Binder substitutions on the surface of DegU

A lysine followed by a histidine, in a loop beside a mostly greasy patch, is the most distinctive feature of this site on DegU, a bacterial response regulator. The question is which side chains a 90-residue minibinder should set against it. Everything said here about structure or binding is computed; none of it has been measured.

Target, DegU: MNRIRVLIADDHQILAEGVRGLLEAEFEVIGVVADGRELVAAAKRLLPAVIVADVTMPLLNGIEAAVQLRDAGVTAKVVFLTMHRDVAYARRALDAGASGYVLKHSVTSELLTAIREALCGQTYISPIIAGELFQSYRDGDASSSGSPQRLTARQREVSPFL
Starting binder: SSDERLMELIRRIMRAMEEEDREEIMRTIEEFIDELERALDGGEKFGFSRKEFVILLYEIALAIVYLEDEGNRRLYRRLLKAYKELKRRR

The lysine and histidine are the target's K104 and H105. Around them lie the target's H12, Q13, I14, L15, G18, M83 and V107. The binder covers this patch with its third and fourth helices. In the starting model, binder Y58 packs on the target's L15, G18 and V107 and hydrogen-bonds to the backbone of K104, while binder Y76 does the same for the backbone of Q13 and I14. Every substitution below is in the binder, and each candidate is compared with the parent, the best design so far.

1. Problem: On helix 3, Y66 of the starting design rests on the target's M83. What does Y66E do?

Solution: The candidate is superior by the score and becomes the parent. E66 now hydrogen-bonds to the target's H105. A likely reason is that a carboxylate suits a histidine better than a tyrosine ring does.

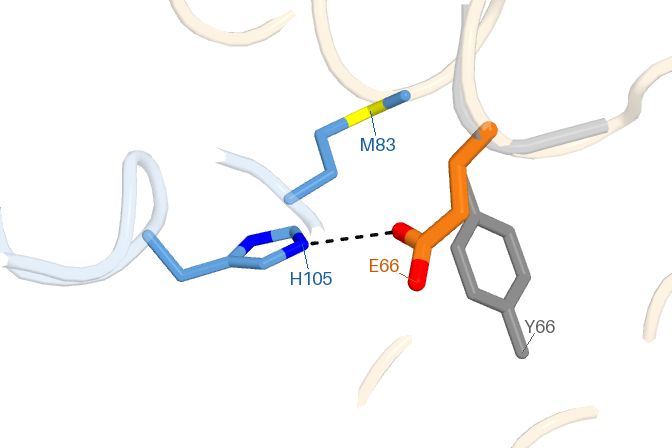
Y66E near the target's M83 and H105, with the old side chain gray, the new one orange and target residues blue. Here and below, any dashes link polar atoms that lie close in one sampled model; some don't hold up in repeat predictions, and the text doesn't count them.

2. Problem: L80, on helix 4, packs on the target's Q13 and I14. Can a larger aromatic group serve there, as in L80F?

Solution: By the score this candidate is inferior, and the parent stays. F80 touches the same two target residues, and binder I55 even gains contact with the target's T108, so the contacts do not explain the drop.

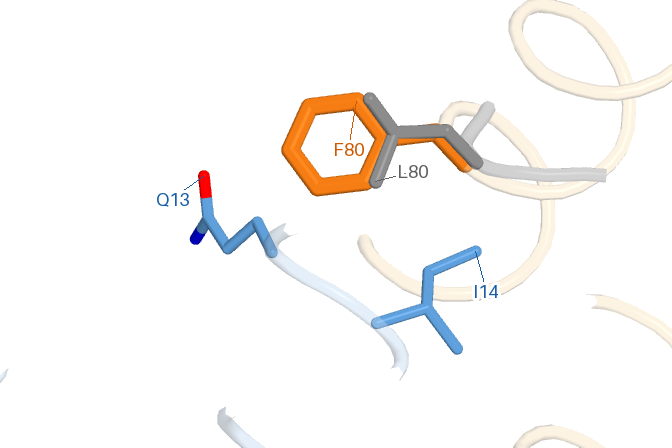
L80F beside the target's Q13 and I14.

3. Problem: Two substitutions arrive together on helix 3, Y58F and L62Q. Y58 has the contacts described above; L62 packs on the target's L15, M83, K104 and H105. How does the pair fare?

Solution: Computed binding goes down sharply, and the parent is kept. The model no longer places the binder reliably, so no new contacts can be read. Phenylalanine lacks the hydroxyl that bonds to K104's backbone, and glutamine is polar where leucine was greasy; either loss could be to blame, and the pair cannot be separated.

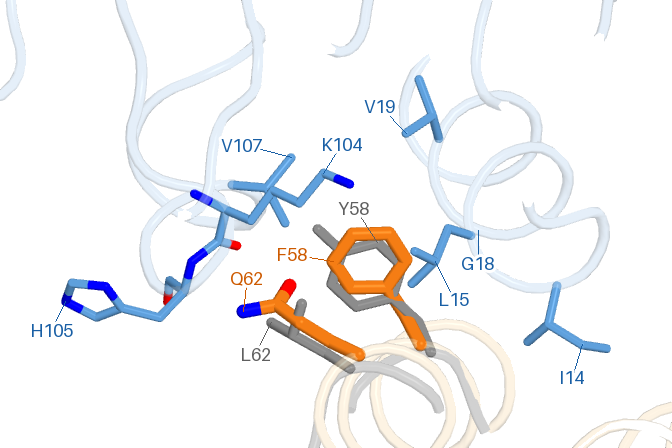
Y58F and L62Q, with the target's I14, L15, G18, V19, K104, H105 and V107.

4. Problem: A61 packs on the target's I14, and Y76 packs on H12 and I14 while bonding to the backbone of Q13 and I14. What follows from A61Q with Y76W?

Solution: The candidate is far inferior by the score, so the parent remains. Again the predicted placement is too uncertain to give contacts. Both new side chains are bulkier than the old ones, which may crowd this part of the interface, but the share of each is unknown.

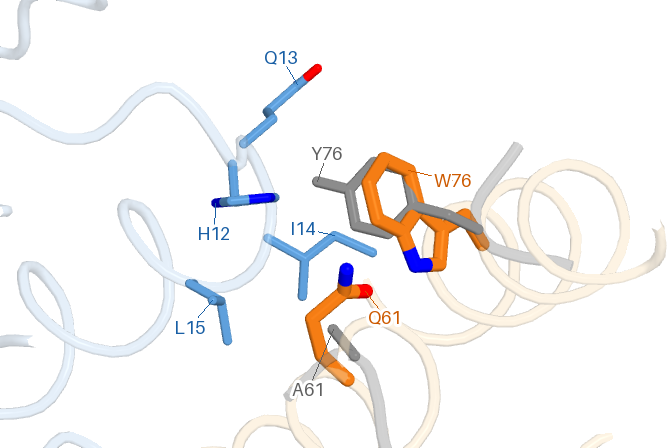
A61Q and Y76W near the target's H12, Q13, I14 and L15.

5. Problem: Y58 is changed again, this time to a very small residue, and V65, which packs on the target's H12 and M83, changes with it. What is the effect of Y58S plus V65P?

Solution: Computed binding falls a long way and the parent holds its place. The binder's position is not predicted with confidence, so the new contacts stay unknown. Serine is probably too small to cover what tyrosine covers, though V65P may matter just as much.

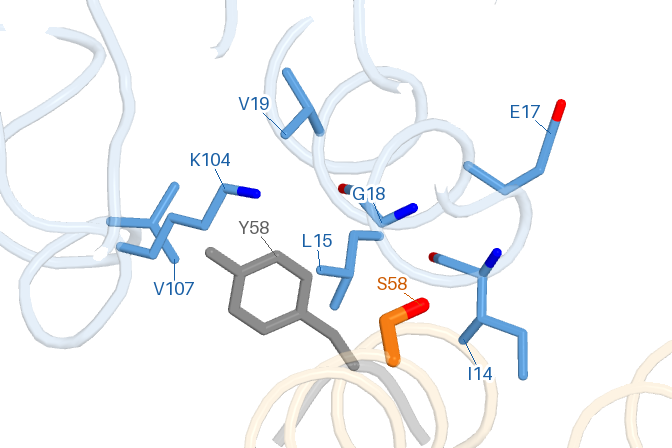
Y58S laid onto the earlier design's pose, with the target's I14, L15, E17, G18, V19, K104 and V107.

6. Problem: At V65, still touching the target's H12 and M83, what does one extra carbon do in V65L?

Solution: Computed binding goes up, and this candidate is the new parent. L65 keeps both contacts and adds the target's L15, while binder E66 now also packs on M83. The longer greasy side chain probably fills the space between these residues better.

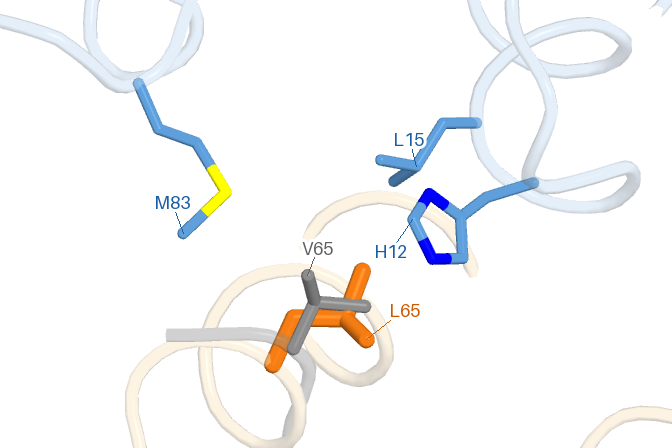
V65L among the target's H12, L15 and M83.

7. Problem: The same position is then given a small polar group. L65 packs on the target's H12, L15 and M83; what becomes of that in L65S?

Solution: This candidate ranks far below the parent, which is retained. S65 only grazes the three residues that leucine covered, and a new contact between binder A61 and the target's L15 does not make up for it. Since this substitution was made alone, the loss belongs to it, most likely through missing greasy surface.

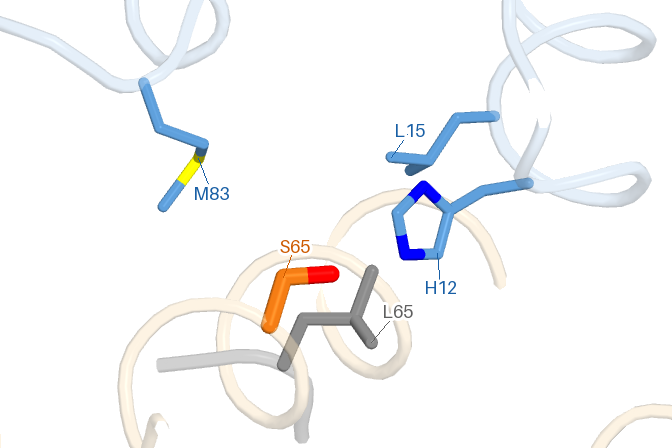
L65S among the target's H12, L15 and M83.

8. Problem: Y58 packs on the target's L15, G18, K104 and V107 and bonds to K104's backbone; E66 packs on M83 and H105 and bonds to H105. What do Y58W and E66Q do together?

Solution: The candidate is much inferior by the score, and the parent stands. W58 keeps the packing and adds the target's V19, but its bond to K104 is gone. Q66 keeps only M83. Losing both polar links to the K104–H105 loop is a plausible cause, though the two substitutions cannot be told apart.

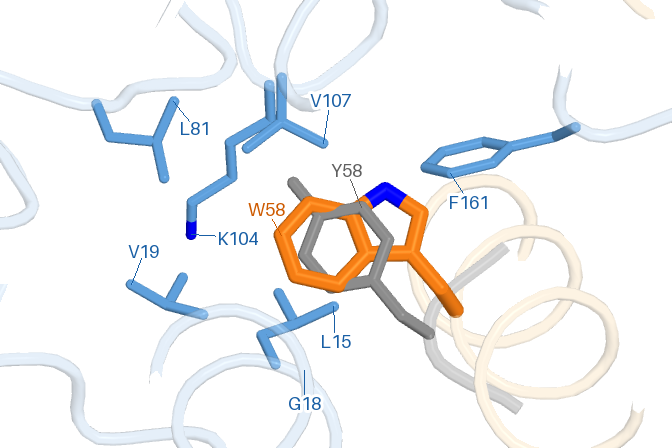
Y58W near the target's L15, G18, V19, L81, K104, V107 and F161.

9. Problem: On helix 4, Y76 has its packing and its two backbone bonds, and neighboring L79 packs on the target's I14. What happens with Y76T and L79I?

Solution: Computed binding drops steeply; the parent is unchanged. The whole binder shifts in the model. T76 and I79 both still touch I14, but the contact with H12 and both backbone bonds vanish, and E66 loses M83 and H105. Threonine is probably too short to do tyrosine's work, while the part played by L79I stays open.

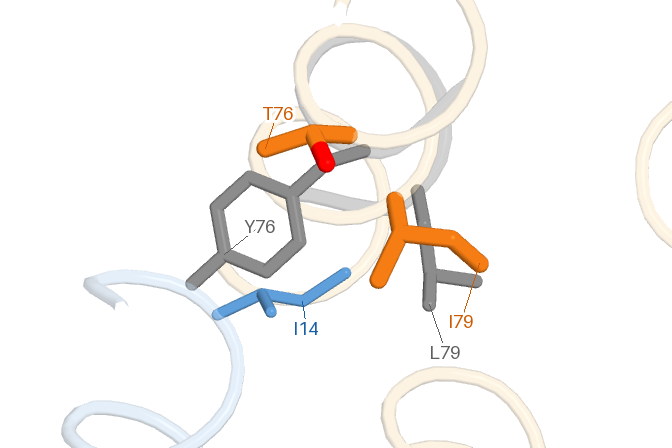
Y76T and L79I near the target's I14, with the old binder laid onto the new pose.

10. Problem: K51, at the edge of the interface, makes only light contact with the target's G21 and A25. Does reversing its charge matter, as in K51E?

Solution: The score hardly separates candidate from parent, and the parent is kept. E51 has no lasting contact with the target. So slight a contact probably leaves little to lose.

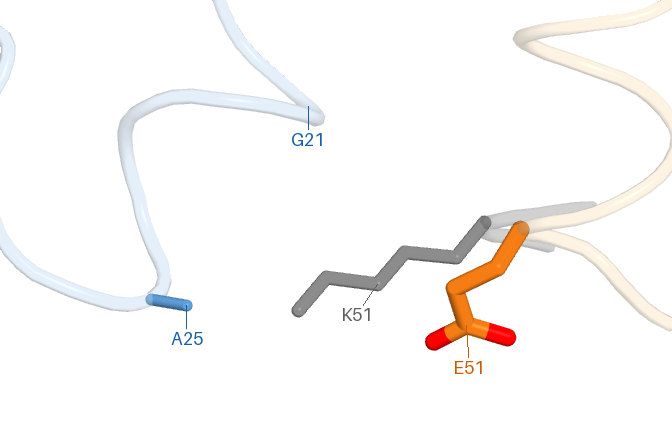
K51E near the target's G21 and A25.

11. Problem: L80F returns, now on a parent that carries E66 and L65. The leucine still packs on the target's Q13 and I14. Is the result the same in this setting?

Solution: This time the two designs are about level, so the parent stays. F80 keeps both contacts. Binder V54 gains the target's E17 and binder Y83 gains Q13, but Y76 loses its bonds to the backbone of Q13 and I14. These gains and losses may roughly cancel.

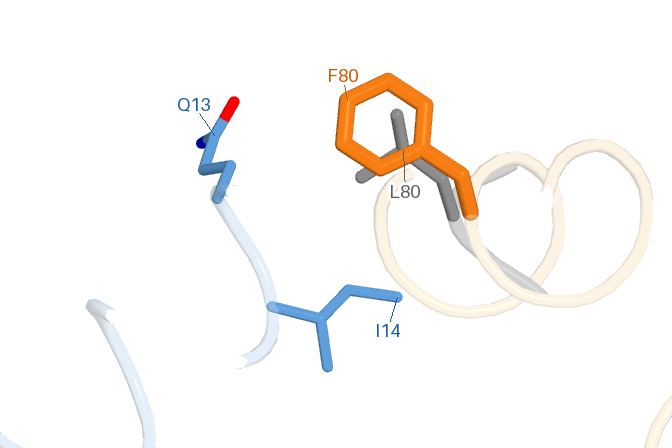
L80F beside the target's Q13 and I14, on the later parent.

12. Problem: V54 packs on the target's G18, and its neighbor I55 on the target's L22. What does the double substitution V54G and I55M bring?

Solution: The candidate is superior by the score and takes over as parent. G54 scarcely meets G18, but M55 now packs on it, and binder Y83 gains the target's Q13. Long, flexible methionine may take over the contact valine gave up; which substitution helps, or whether both are needed, is not known.

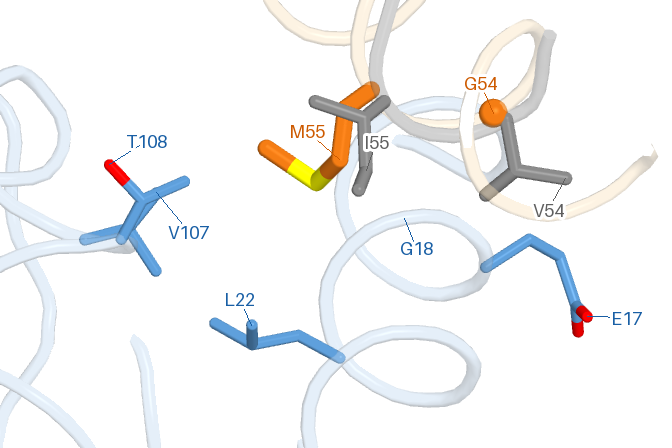
V54G and I55M near the target's E17, G18, L22, V107 and T108.

13. Problem: A63 sits on helix 3 without touching the target. Can the helix take a proline there, as in A63P?

Solution: Computed binding stays about where it was, and the parent is not replaced. P63 has no target contact either, though A61 loses its packing on the target's I14 and Y76 loses its bond to I14's backbone. The contacts do not show why these losses go unpunished, and proline often strains a helix, so the tie is no recommendation.

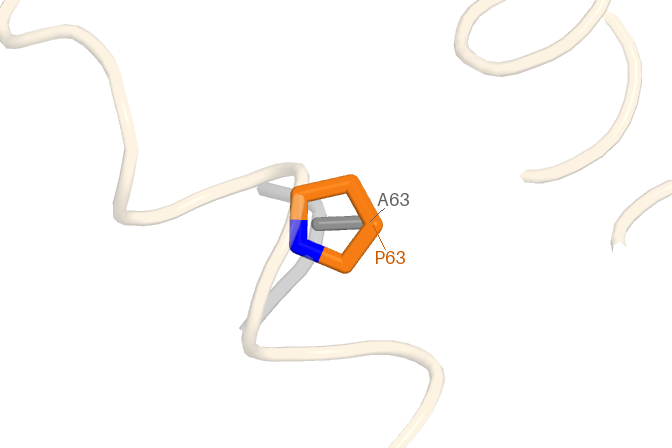
A63P, with no target residue close enough to be drawn.

14. Problem: L80F is tried once more, now on the parent with G54 and M55. L80 again packs on the target's Q13 and I14. What does the ring add?

Solution: Neither design is clearly ahead, and the parent remains. F80 holds the same two residues and K51 gains the target's L22, yet Y76 loses H12 and both backbone bonds. The ring may be disturbing its tyrosine neighbor while adding no new contact of its own.

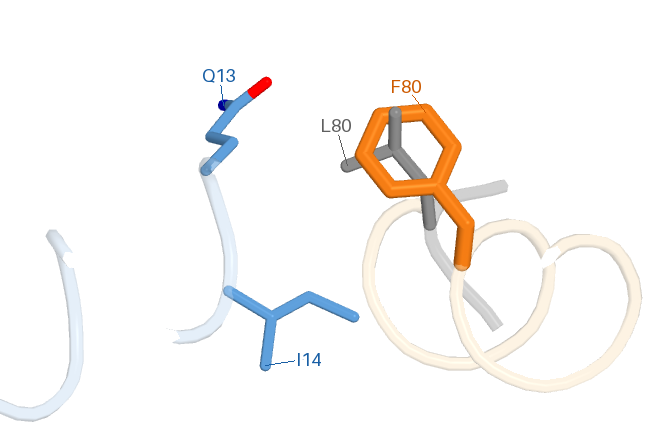
L80F beside the target's Q13 and I14, on the parent with G54 and M55.

15. Problem: E59, next to the important Y58, has no lasting contact with the target. Does its charge matter, as tested by E59Q?

Solution: The score barely moves, and the parent is kept. Q59 makes no steady contact either, which fits a side chain that takes little part in the interface.

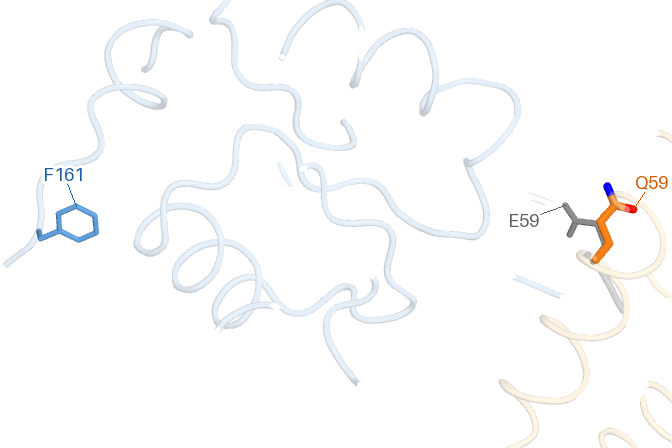
E59Q, with the target's F161.

16. Problem: L62 packs on the target's M83, K104 and H105. Would an aromatic ring hold them as well, as in L62F?

Solution: The candidate is inferior by the score, and the parent stays. F62 touches the same three residues, but Y58 loses its packing on K104, and E66 loses both its packing on H105 and its bond to it. The bulkier ring probably pushes its neighbors out of place.

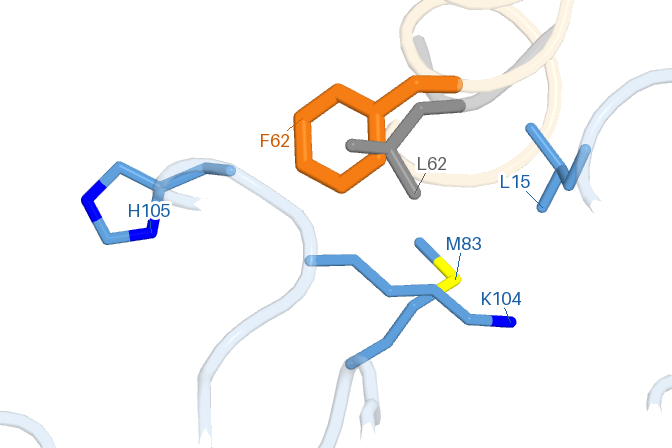
L62F near the target's L15, M83, K104 and H105.

The best design overall is therefore the parent that came out of the twelfth problem, carrying Y66E, V65L, V54G and I55M. By the score it is far superior to the starting design, and its interface is predicted with confidence.

Final binder: SSDERLMELIRRIMRAMEEEDREEIMRTIEEFIDELERALDGGEKFGFSRKEFGMLLYEIALAILELEDEGNRRLYRRLLKAYKELKRRR

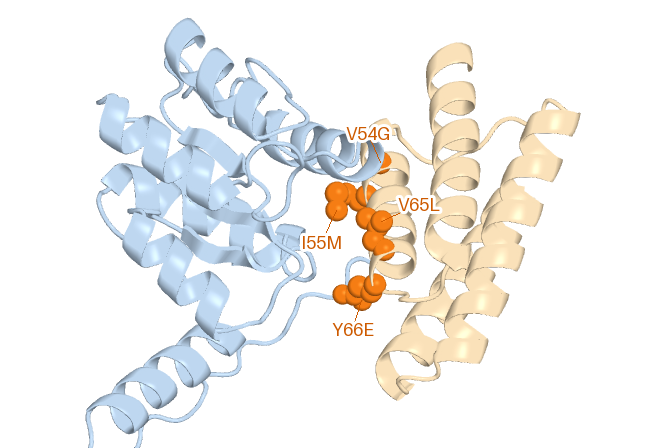
The whole final complex, target pale blue and binder pale orange, with side chains that differ from the start as orange spheres.

What does this target want from a binder? The predictions favor a greasy core with a few well-placed polar groups. Position 65 gives the clearest lesson: leucine against the target's H12, L15 and M83 beats valine, and serine there is costly. Position 62 also favors leucine, since phenylalanine alone does worse. At 66, glutamate facing H105 improves on tyrosine; glutamine was tried only alongside Y58W, so its own effect is uncertain.

Tyrosines at 58 and 76 appear to combine packing with bonds to the target's backbone, at K104 and at Q13 and I14. Every replacement tried at either position fared far worse, but always with a second substitution, so the case for them is strong rather than settled. Small A61 and greasy L79 are best left alone for the same reason. Leucine at 80 is enough, as phenylalanine never improved on it. Glycine at 54 with methionine at 55 is favored as a pair. Positions 51, 59 and 63 have little effect on the score. The predictions advise against polar or undersized side chains in the greasy core, and against extra bulk that disturbs the polar contacts beside it.